# Minibinder variants against a Bacteroidota polyketide cyclase

The target is a polyketide cyclase from Bacteroidota.

Target sequence: MKTIKSIVLAVLLLTGVSVSTNAQNMDAKMIHSKEINKSADEVWRVLRKMDDIDKYSSSIAKVDWEGNKGIGGIRVCWTPDGKGYFKERIVGFDDANRSYTYSLLEGAPVKGMINTFKVVDIGYNKSKIVWWTNYEEFVKNPNMTKDQFHGFMKMNVTEMADKVASAAKASK

Starting binder sequence: MISEADLMFLIQKEVSEEITGKEIEDSDVLRVVLKIFANPELWEKFEKRFKELKKEIYEELKKL

All structures and binding outcomes described here are computed predictions, not measurements.

## Trial 1: I2W

Binder Ile2, in the N-terminal loop, rests against target Val11 and Leu14 and is replaced with tryptophan. The predicted effect is strongly negative, so the starting design remains the parent, the best design so far on which the next replacement is made. The variant cannot be placed reliably on the target. One possible reason is that the indole ring is too bulky for the space isoleucine occupies.

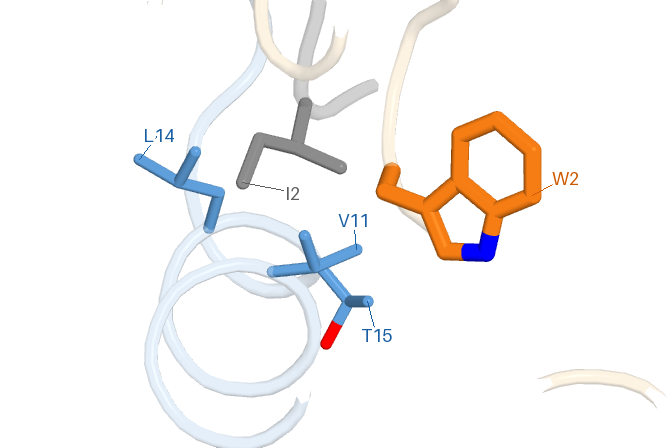
I2W beside target Val11, Leu14 and Thr15, with the old side chain in gray, the new one in orange and target residues in blue. Throughout, dashed lines are the polar contacts of just the one model drawn; the description keeps to bonds found in a majority of the models.

## Trial 2: E47P

Proline replaces Glu47 in binder helix 3, where the glutamate hydrogen-bonds to target Gln148. This is expected to hurt, and the parent stays. No dependable binding geometry emerges for the variant. Proline has neither a polar side chain nor a backbone amide hydrogen, so it probably both removes the bond and disturbs the helix.

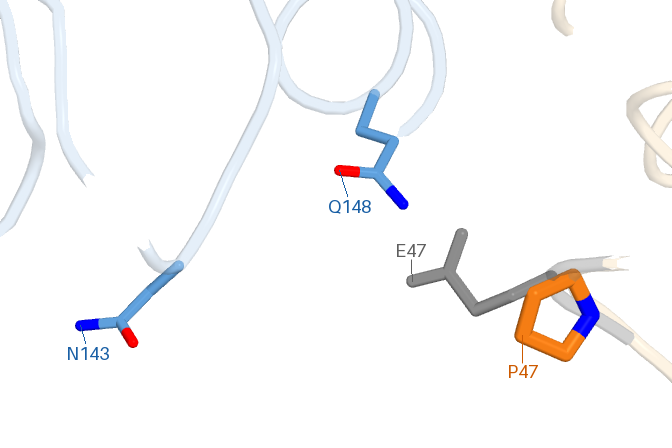
E47P with target Asn143 and Gln148.

## Trial 3: F37M

Phe37, in binder helix 2, has no consistent contact with the target and is changed to methionine. The replacement is predicted to stabilize the complex greatly, and the variant becomes the parent. Met37 has no consistent target contact either, so the contacts do not explain the gain. A flexible side chain may settle better among the binder's helices than a rigid ring, but that is conjecture.

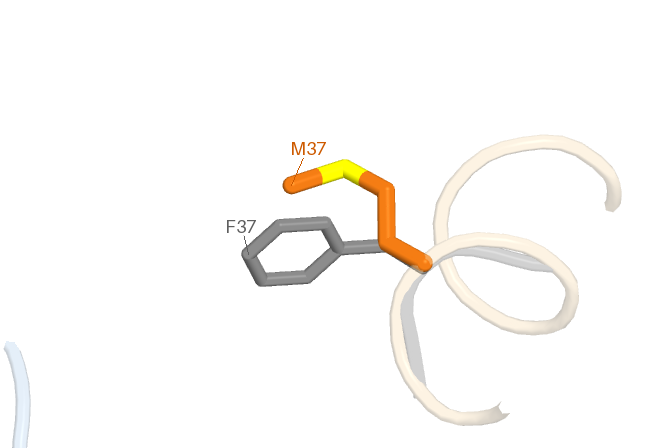
F37M, with no target residue near enough to be shown.

## Trial 4: E47N

In the new parent, binder Glu47 only grazes target Asn143 and Gln148. Replacing it with asparagine has a large positive predicted effect, and E47N is carried forward with F37M.

Asn47 hydrogen-bonds to target Gln148. Its shorter, neutral side chain may meet the glutamine's amide at a better distance, without the backbone strain that proline would bring. The gain comes even though binder Gln12 loses contact with target Gly151 and binder Glu14 loses its salt bridge to target Lys2.

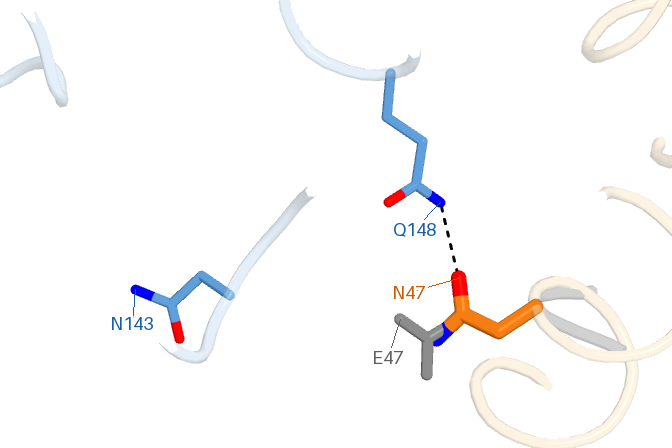
E47N alongside target Asn143 and Gln148.

## Trial 5: L10I

Leu10, in binder helix 1, lightly brushes target Ile7, Ala10 and Leu14. With isoleucine in its place, predicted binding is about the same, and the parent is kept. Ile10 sits against target Val11 and Leu14. The two isomers probably offer this hydrophobic helix much the same amount of nonpolar surface.

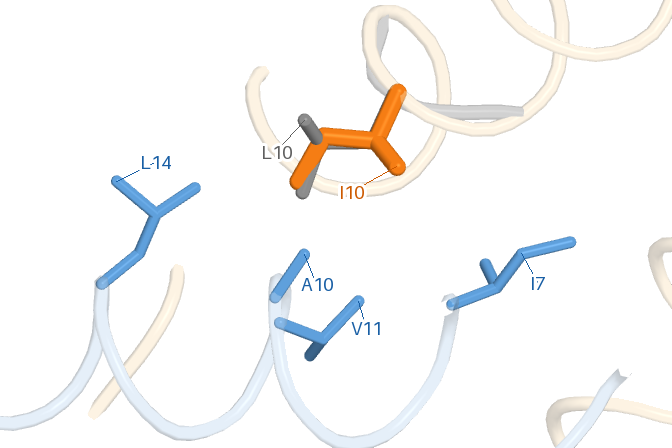
L10I with target Ile7, Ala10, Val11 and Leu14.

## Trial 6: V33F

Phenylalanine replaces Val33, which lies in binder helix 2 against target Met155. The change is expected to help, and it joins F37M and E47N in the parent.

Phe33 keeps the contact with target Met155 and also reaches Met144 and Phe152. Binder Met37 now meets target Met144 as well. Aromatic rings pair well with methionine and with other rings, so the likely explanation is that phenylalanine fills a hydrophobic space that valine is too short to occupy.

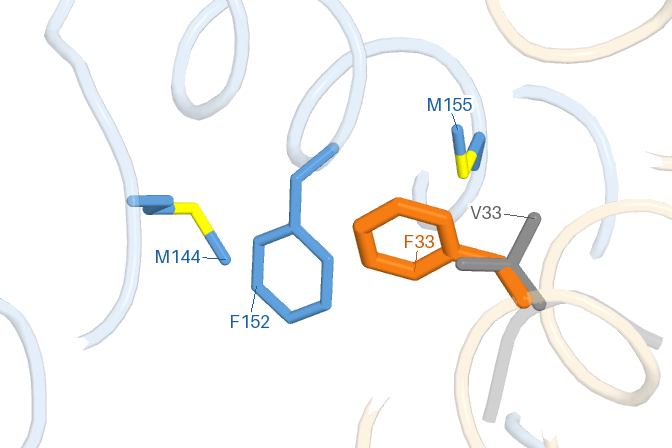
V33F among target Met144, Phe152 and Met155.

## Trial 7: I2K

Binder Ile2, still lying against target Val11 and Leu14, is changed to lysine. The predicted effect is neutral, and the parent keeps isoleucine.

The lysine contacts target Ile31 instead. Binder Leu7 and Leu10 pick up target Val11 as binder Leu61 lets go of it, and Leu10 also meets target Ala10. These exchanges may offset one another. Although tryptophan was tried on an earlier parent, the comparison suggests that a flexible chain can find another place here while a large ring cannot.

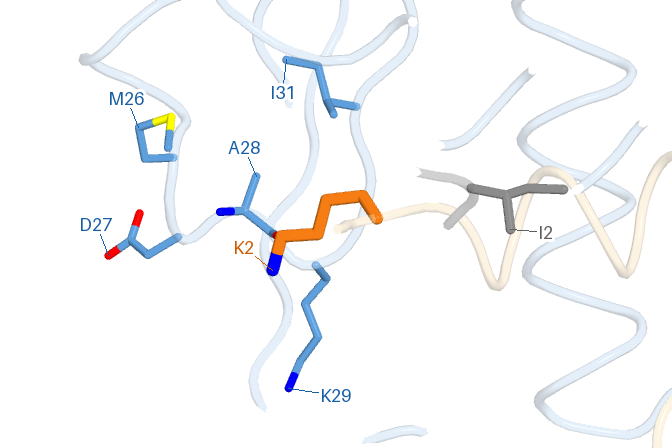
I2K with the old binder overlaid on the new pose, near target Met26, Asp27, Ala28, Lys29 and Ile31.

## Trial 8: E23H

Glu23, in the loop between binder helices 1 and 2, makes only glancing contact with target Lys2. Histidine here is expected neither to help nor to hurt, and it is not adopted. His23 has no lasting target contact, while elsewhere binder Met1 settles against target Thr15. The glutamate's charge probably contributes little from this loose position.

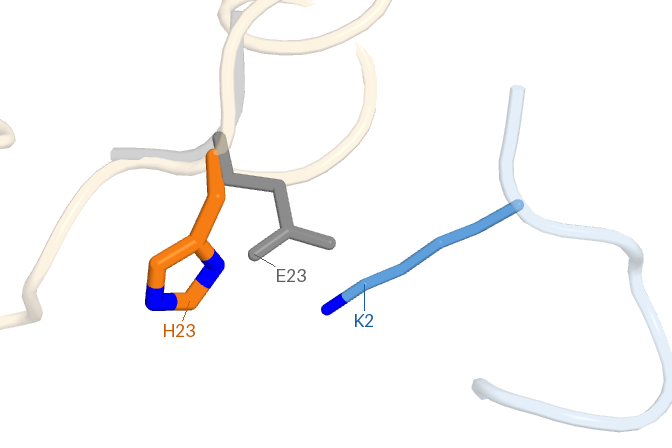
E23H near target Lys2.

## Trial 9: M1V

Valine replaces Met1 at the binder's N-terminus, whose backbone hydrogen-bonds to the backbone of target Thr15. The modelled stability of the complex hardly moves, so the parent stands.

Val1 only skims Thr15, and binder Leu61 loses target Val11. Meanwhile binder Glu4 gains a hydrogen bond to target His150, and binder Ala5 meets target Lys154. The losses and gains may roughly cancel.

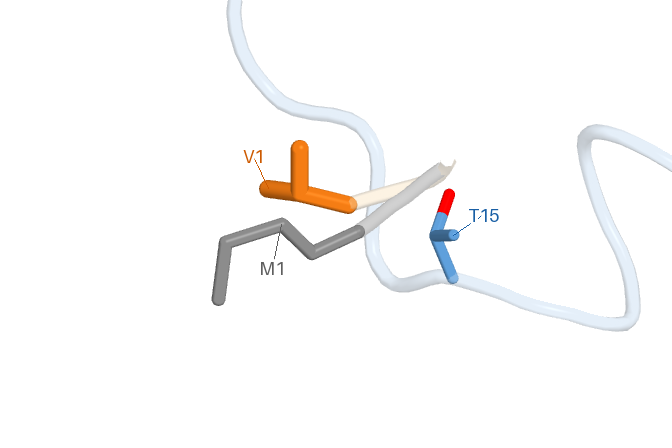
M1V beside target Thr15.

## Trial 10: M1K

The same binder Met1, with its backbone bond to target Thr15, is changed to lysine. No appreciable effect is predicted, and methionine stays. The lysine leans on Thr15, while binder Ile57 and Leu61 lose their contacts with target Ile4 and Val11, respectively. Together with M1V, this suggests that the identity of the terminal side chain matters little.

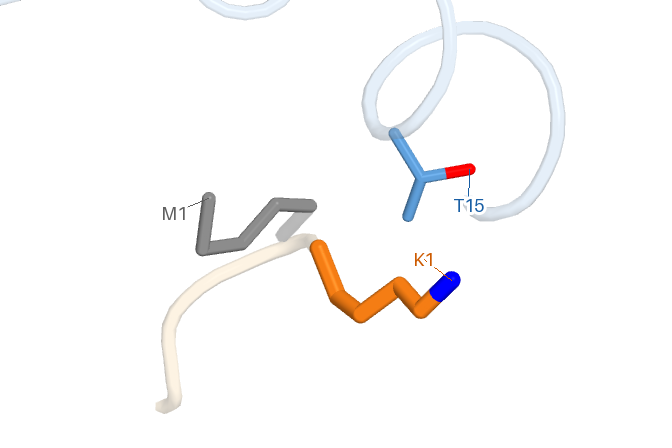
M1K beside target Thr15.

## Trial 11: V29A

Val29, in binder helix 2, touches target Met155 and is trimmed to alanine. The complex is predicted to be about as stable as before, and the parent is unchanged.

Ala29 still reaches Met155. Binder Gln12 gives up its contacts with target Gln148 and Met155, including a hydrogen bond to the Gln148 backbone, and meets target Gly151. Binder Leu34 gains target Ser59, and binder Phe50 gains target Asp147. The interface seems able to adjust around the smaller residue.

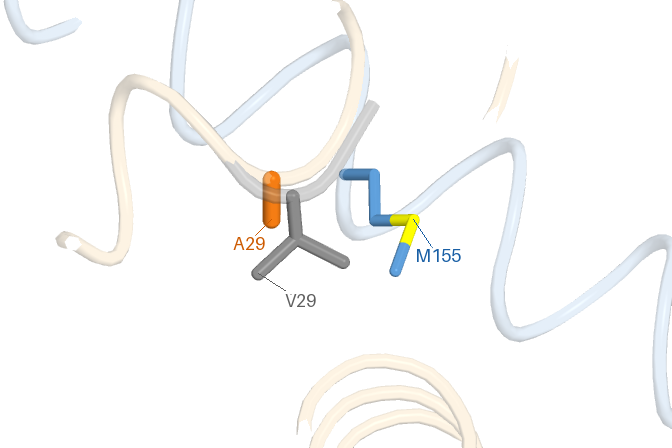
V29A next to target Met155.

## Trial 12: E14W

Tryptophan replaces Glu14, which lies in binder helix 1 against target Ile7. This is predicted to destabilize the complex severely, and the variant is set aside.

The binder shifts on the target, and Trp14 finds no consistent partner. Contacts are lost across the interface: binder Ile2 with target Val11, binder Met37 with target Met144, and binder Ile57 with target Ile4. A hydrophobic neighbour might seem to suit tryptophan, but the ring probably cannot be accommodated in the parent's binding geometry.

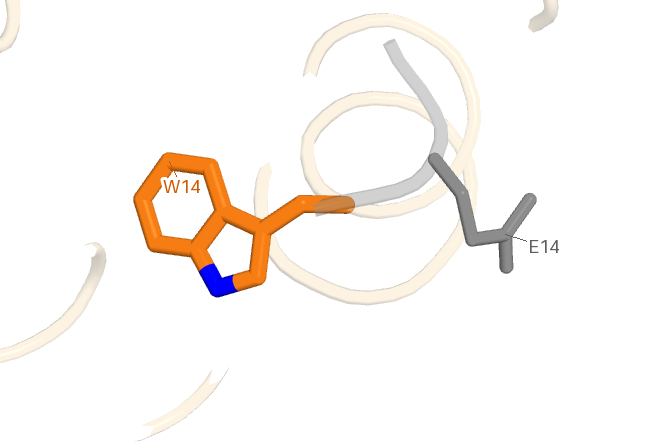
E14W with the old binder overlaid on the new pose and no target residue near enough to be shown.

## Trial 13: E14Q

Binder Glu14, in contact with target Ile7, is changed to its neutral counterpart, glutamine. The predicted effect is negligible, so glutamate is retained. Gln14 keeps the Ile7 contact and also lies against target Thr3, forming a hydrogen bond with it. The negative charge appears dispensable, and the new bond may do little more than replace one with water.

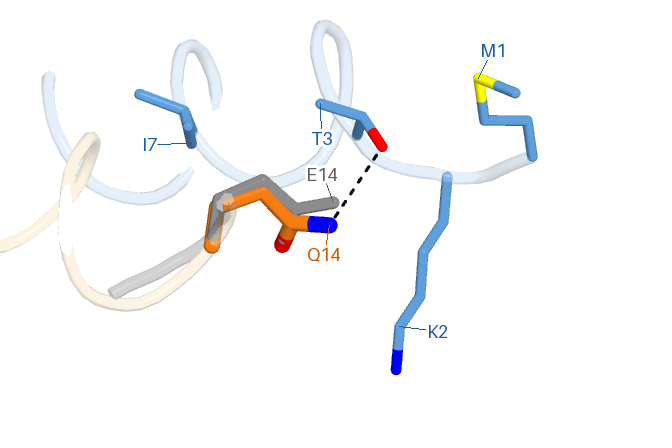
E14Q with target Met1, Lys2, Thr3 and Ile7.

## Trial 14: E17K

Lysine replaces Glu17 in binder helix 1. The glutamate forms a salt bridge with target Lys2 in the starting design but has no persistent target contact in the parent. Reversing the charge leaves predicted binding essentially unchanged, and the parent stays.

Lys17 does not engage the target either, though binder Glu4 gains a hydrogen bond to target His150. Position 17 is probably exposed enough to solvent to accept either charge.

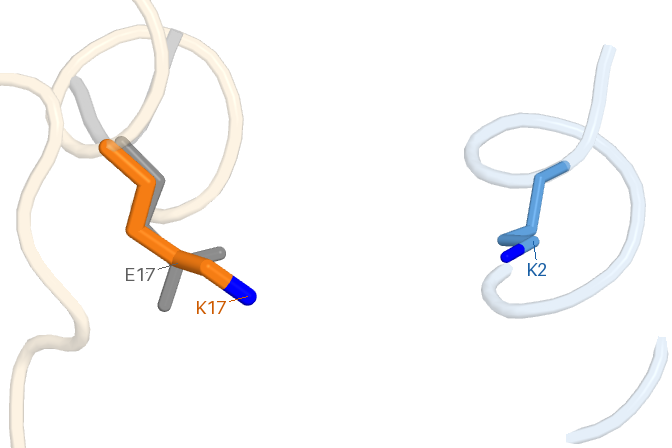
E17K near target Lys2.

## Trial 15: R31K

Arg31, in binder helix 2, just reaches target Ser58 and is replaced with lysine. This is expected to make no real difference and is not carried forward. Lys31 has the same faint contact, and the hydrogen bond between binder Glu4 and target His150 appears again. Exchanging one long, positive side chain for another at the rim of the interface presumably changes little.

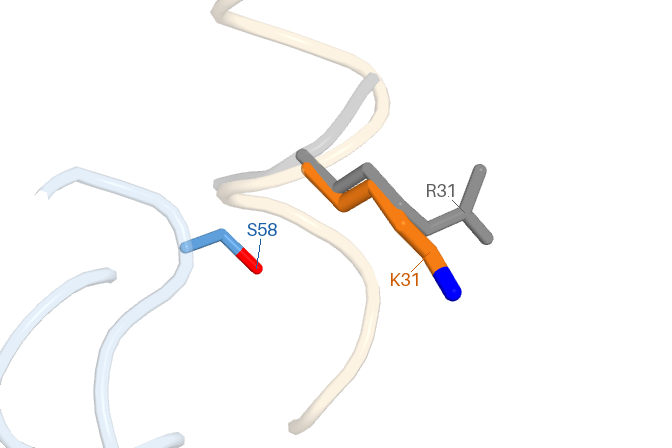
R31K near target Ser58.

## Trial 16: E14K

Binder Glu14, resting on target Ile7, is now changed to lysine. The computed result is on a par with the parent, which is kept. Lys14 lies along target Thr3 and Ile7. Negative, neutral and positive side chains fare alike here, which suggests that charge is not decisive despite the nearby target Lys2.

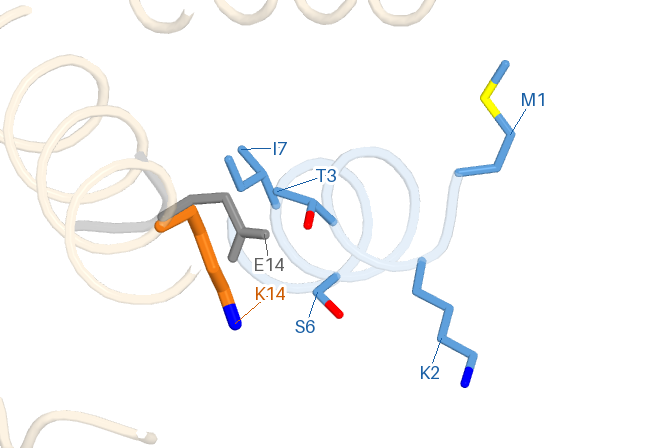
E14K with target Met1, Lys2, Thr3, Ser6 and Ile7.

## Trial 17: S27G

Glycine replaces Ser27, which sits early in binder helix 2 against target Asp162. The change is predicted neither to stabilize nor to destabilize the complex, and serine remains. Gly27 makes only slight contact with target Thr158, Glu159 and Asp162. The serine side chain probably adds little against this acidic stretch of helix.

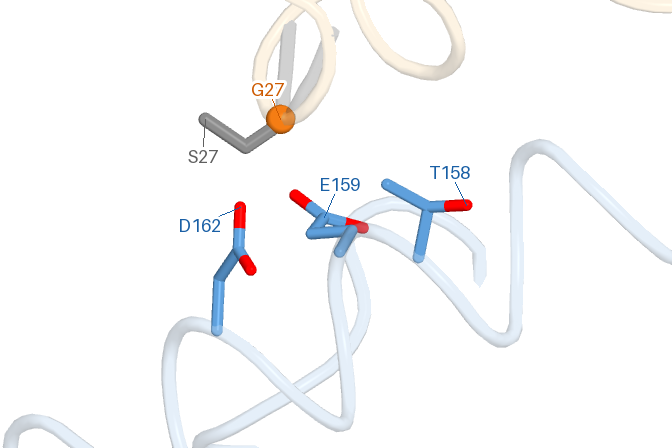
S27G facing target Thr158, Glu159 and Asp162.

## Trial 18: L64W

Leu64, at the binder's C-terminus, contacts target Leu12 and is enlarged to tryptophan. The predicted effect is about nil, so the parent keeps leucine. Trp64 covers target Val8 as well as Leu12, and binder Leu10 gains target Val11. A chain end likely has room for the ring, but may be too mobile to profit from the extra hydrophobic contact.

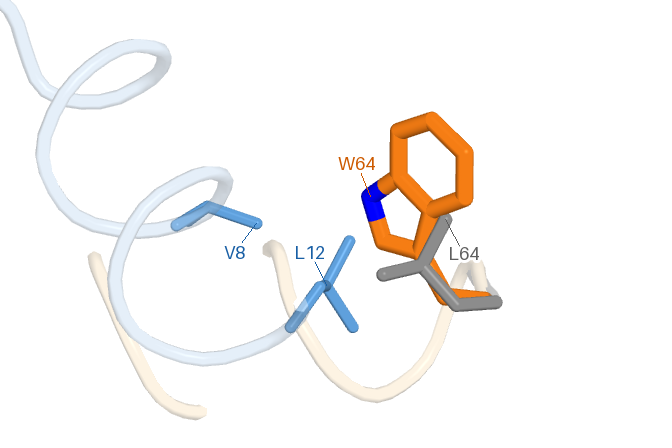
L64W with target Val8 and Leu12.

## Trial 19: E14S

Serine replaces binder Glu14, shortening the side chain that lies against target Ile7. Binding is expected to be much the same, and the replacement is not kept. Ser14 scarcely reaches target Thr3 and Ile7. Since most of the contact can go without an evident cost, the penalty for tryptophan probably comes from its bulk and not from the loss of glutamate.

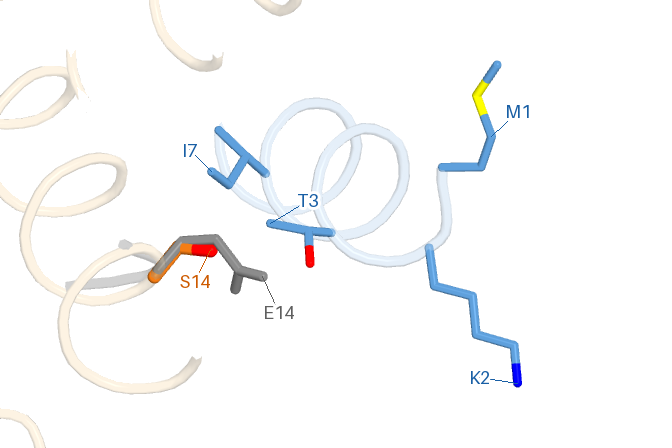
E14S with target Met1, Lys2, Thr3 and Ile7.

## The top-ranked design: V33F, F37M and E47N

The best design of the series is the parent established in trial 6. Relative to the starting design, its three replacements together are predicted to stabilize the complex greatly, and its interface is modelled with confidence.

Final binder sequence: MISEADLMFLIQKEVSEEITGKEIEDSDVLRVFLKIMANPELWEKFNKRFKELKKEIYEELKKL

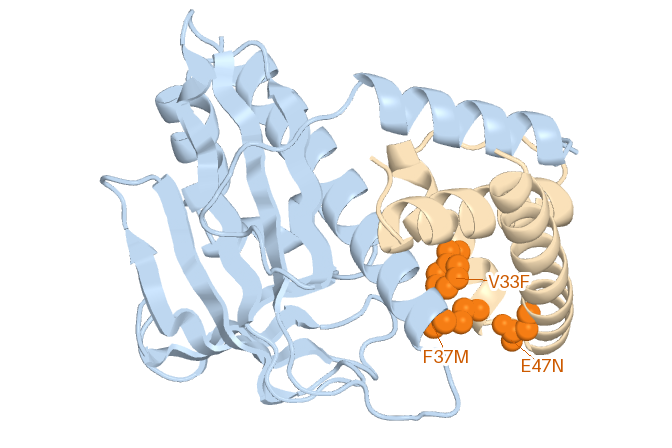
The whole final complex, with the target in pale blue, the binder in pale orange and the side chains that differ from the start as orange spheres.

## What this target wants from a binder

The predictions favor hydrophobic side chains on binder helix 2 facing target Met144, Phe152 and Met155. Binder Val29, Leu30, Phe33 and Met37 cover this patch. Phenylalanine is preferred to valine at 33, while alanine suffices at 29. Methionine is strongly preferred to phenylalanine at 37, although that advantage appears before it has any regular target contact.

Around target Gln148, the predictions favor a short, neutral hydrogen-bonding residue, asparagine, at binder position 47, with Gln12, Trp43 and Phe50 also in contact. Binder Asp6 and Lys54 form salt bridges with target Lys154 and Asp147, respectively. The target's hydrophobic N-terminal helix is met mostly by aliphatic residues, including binder Ile2, Leu53, Ile57, Leu61 and Leu64. Most of these supporting positions are not varied, so their importance is inferred from the modelled structure alone.

The replacements tried at binder positions 1, 10, 17, 23, 27, 31 and 64 leave predicted binding about the same, as do lysine at 2 and glutamine, lysine or serine at 14, even where they add contacts. What the predictions disfavor is proline within helix 3 at position 47 and, more strongly, tryptophan at position 2 or 14.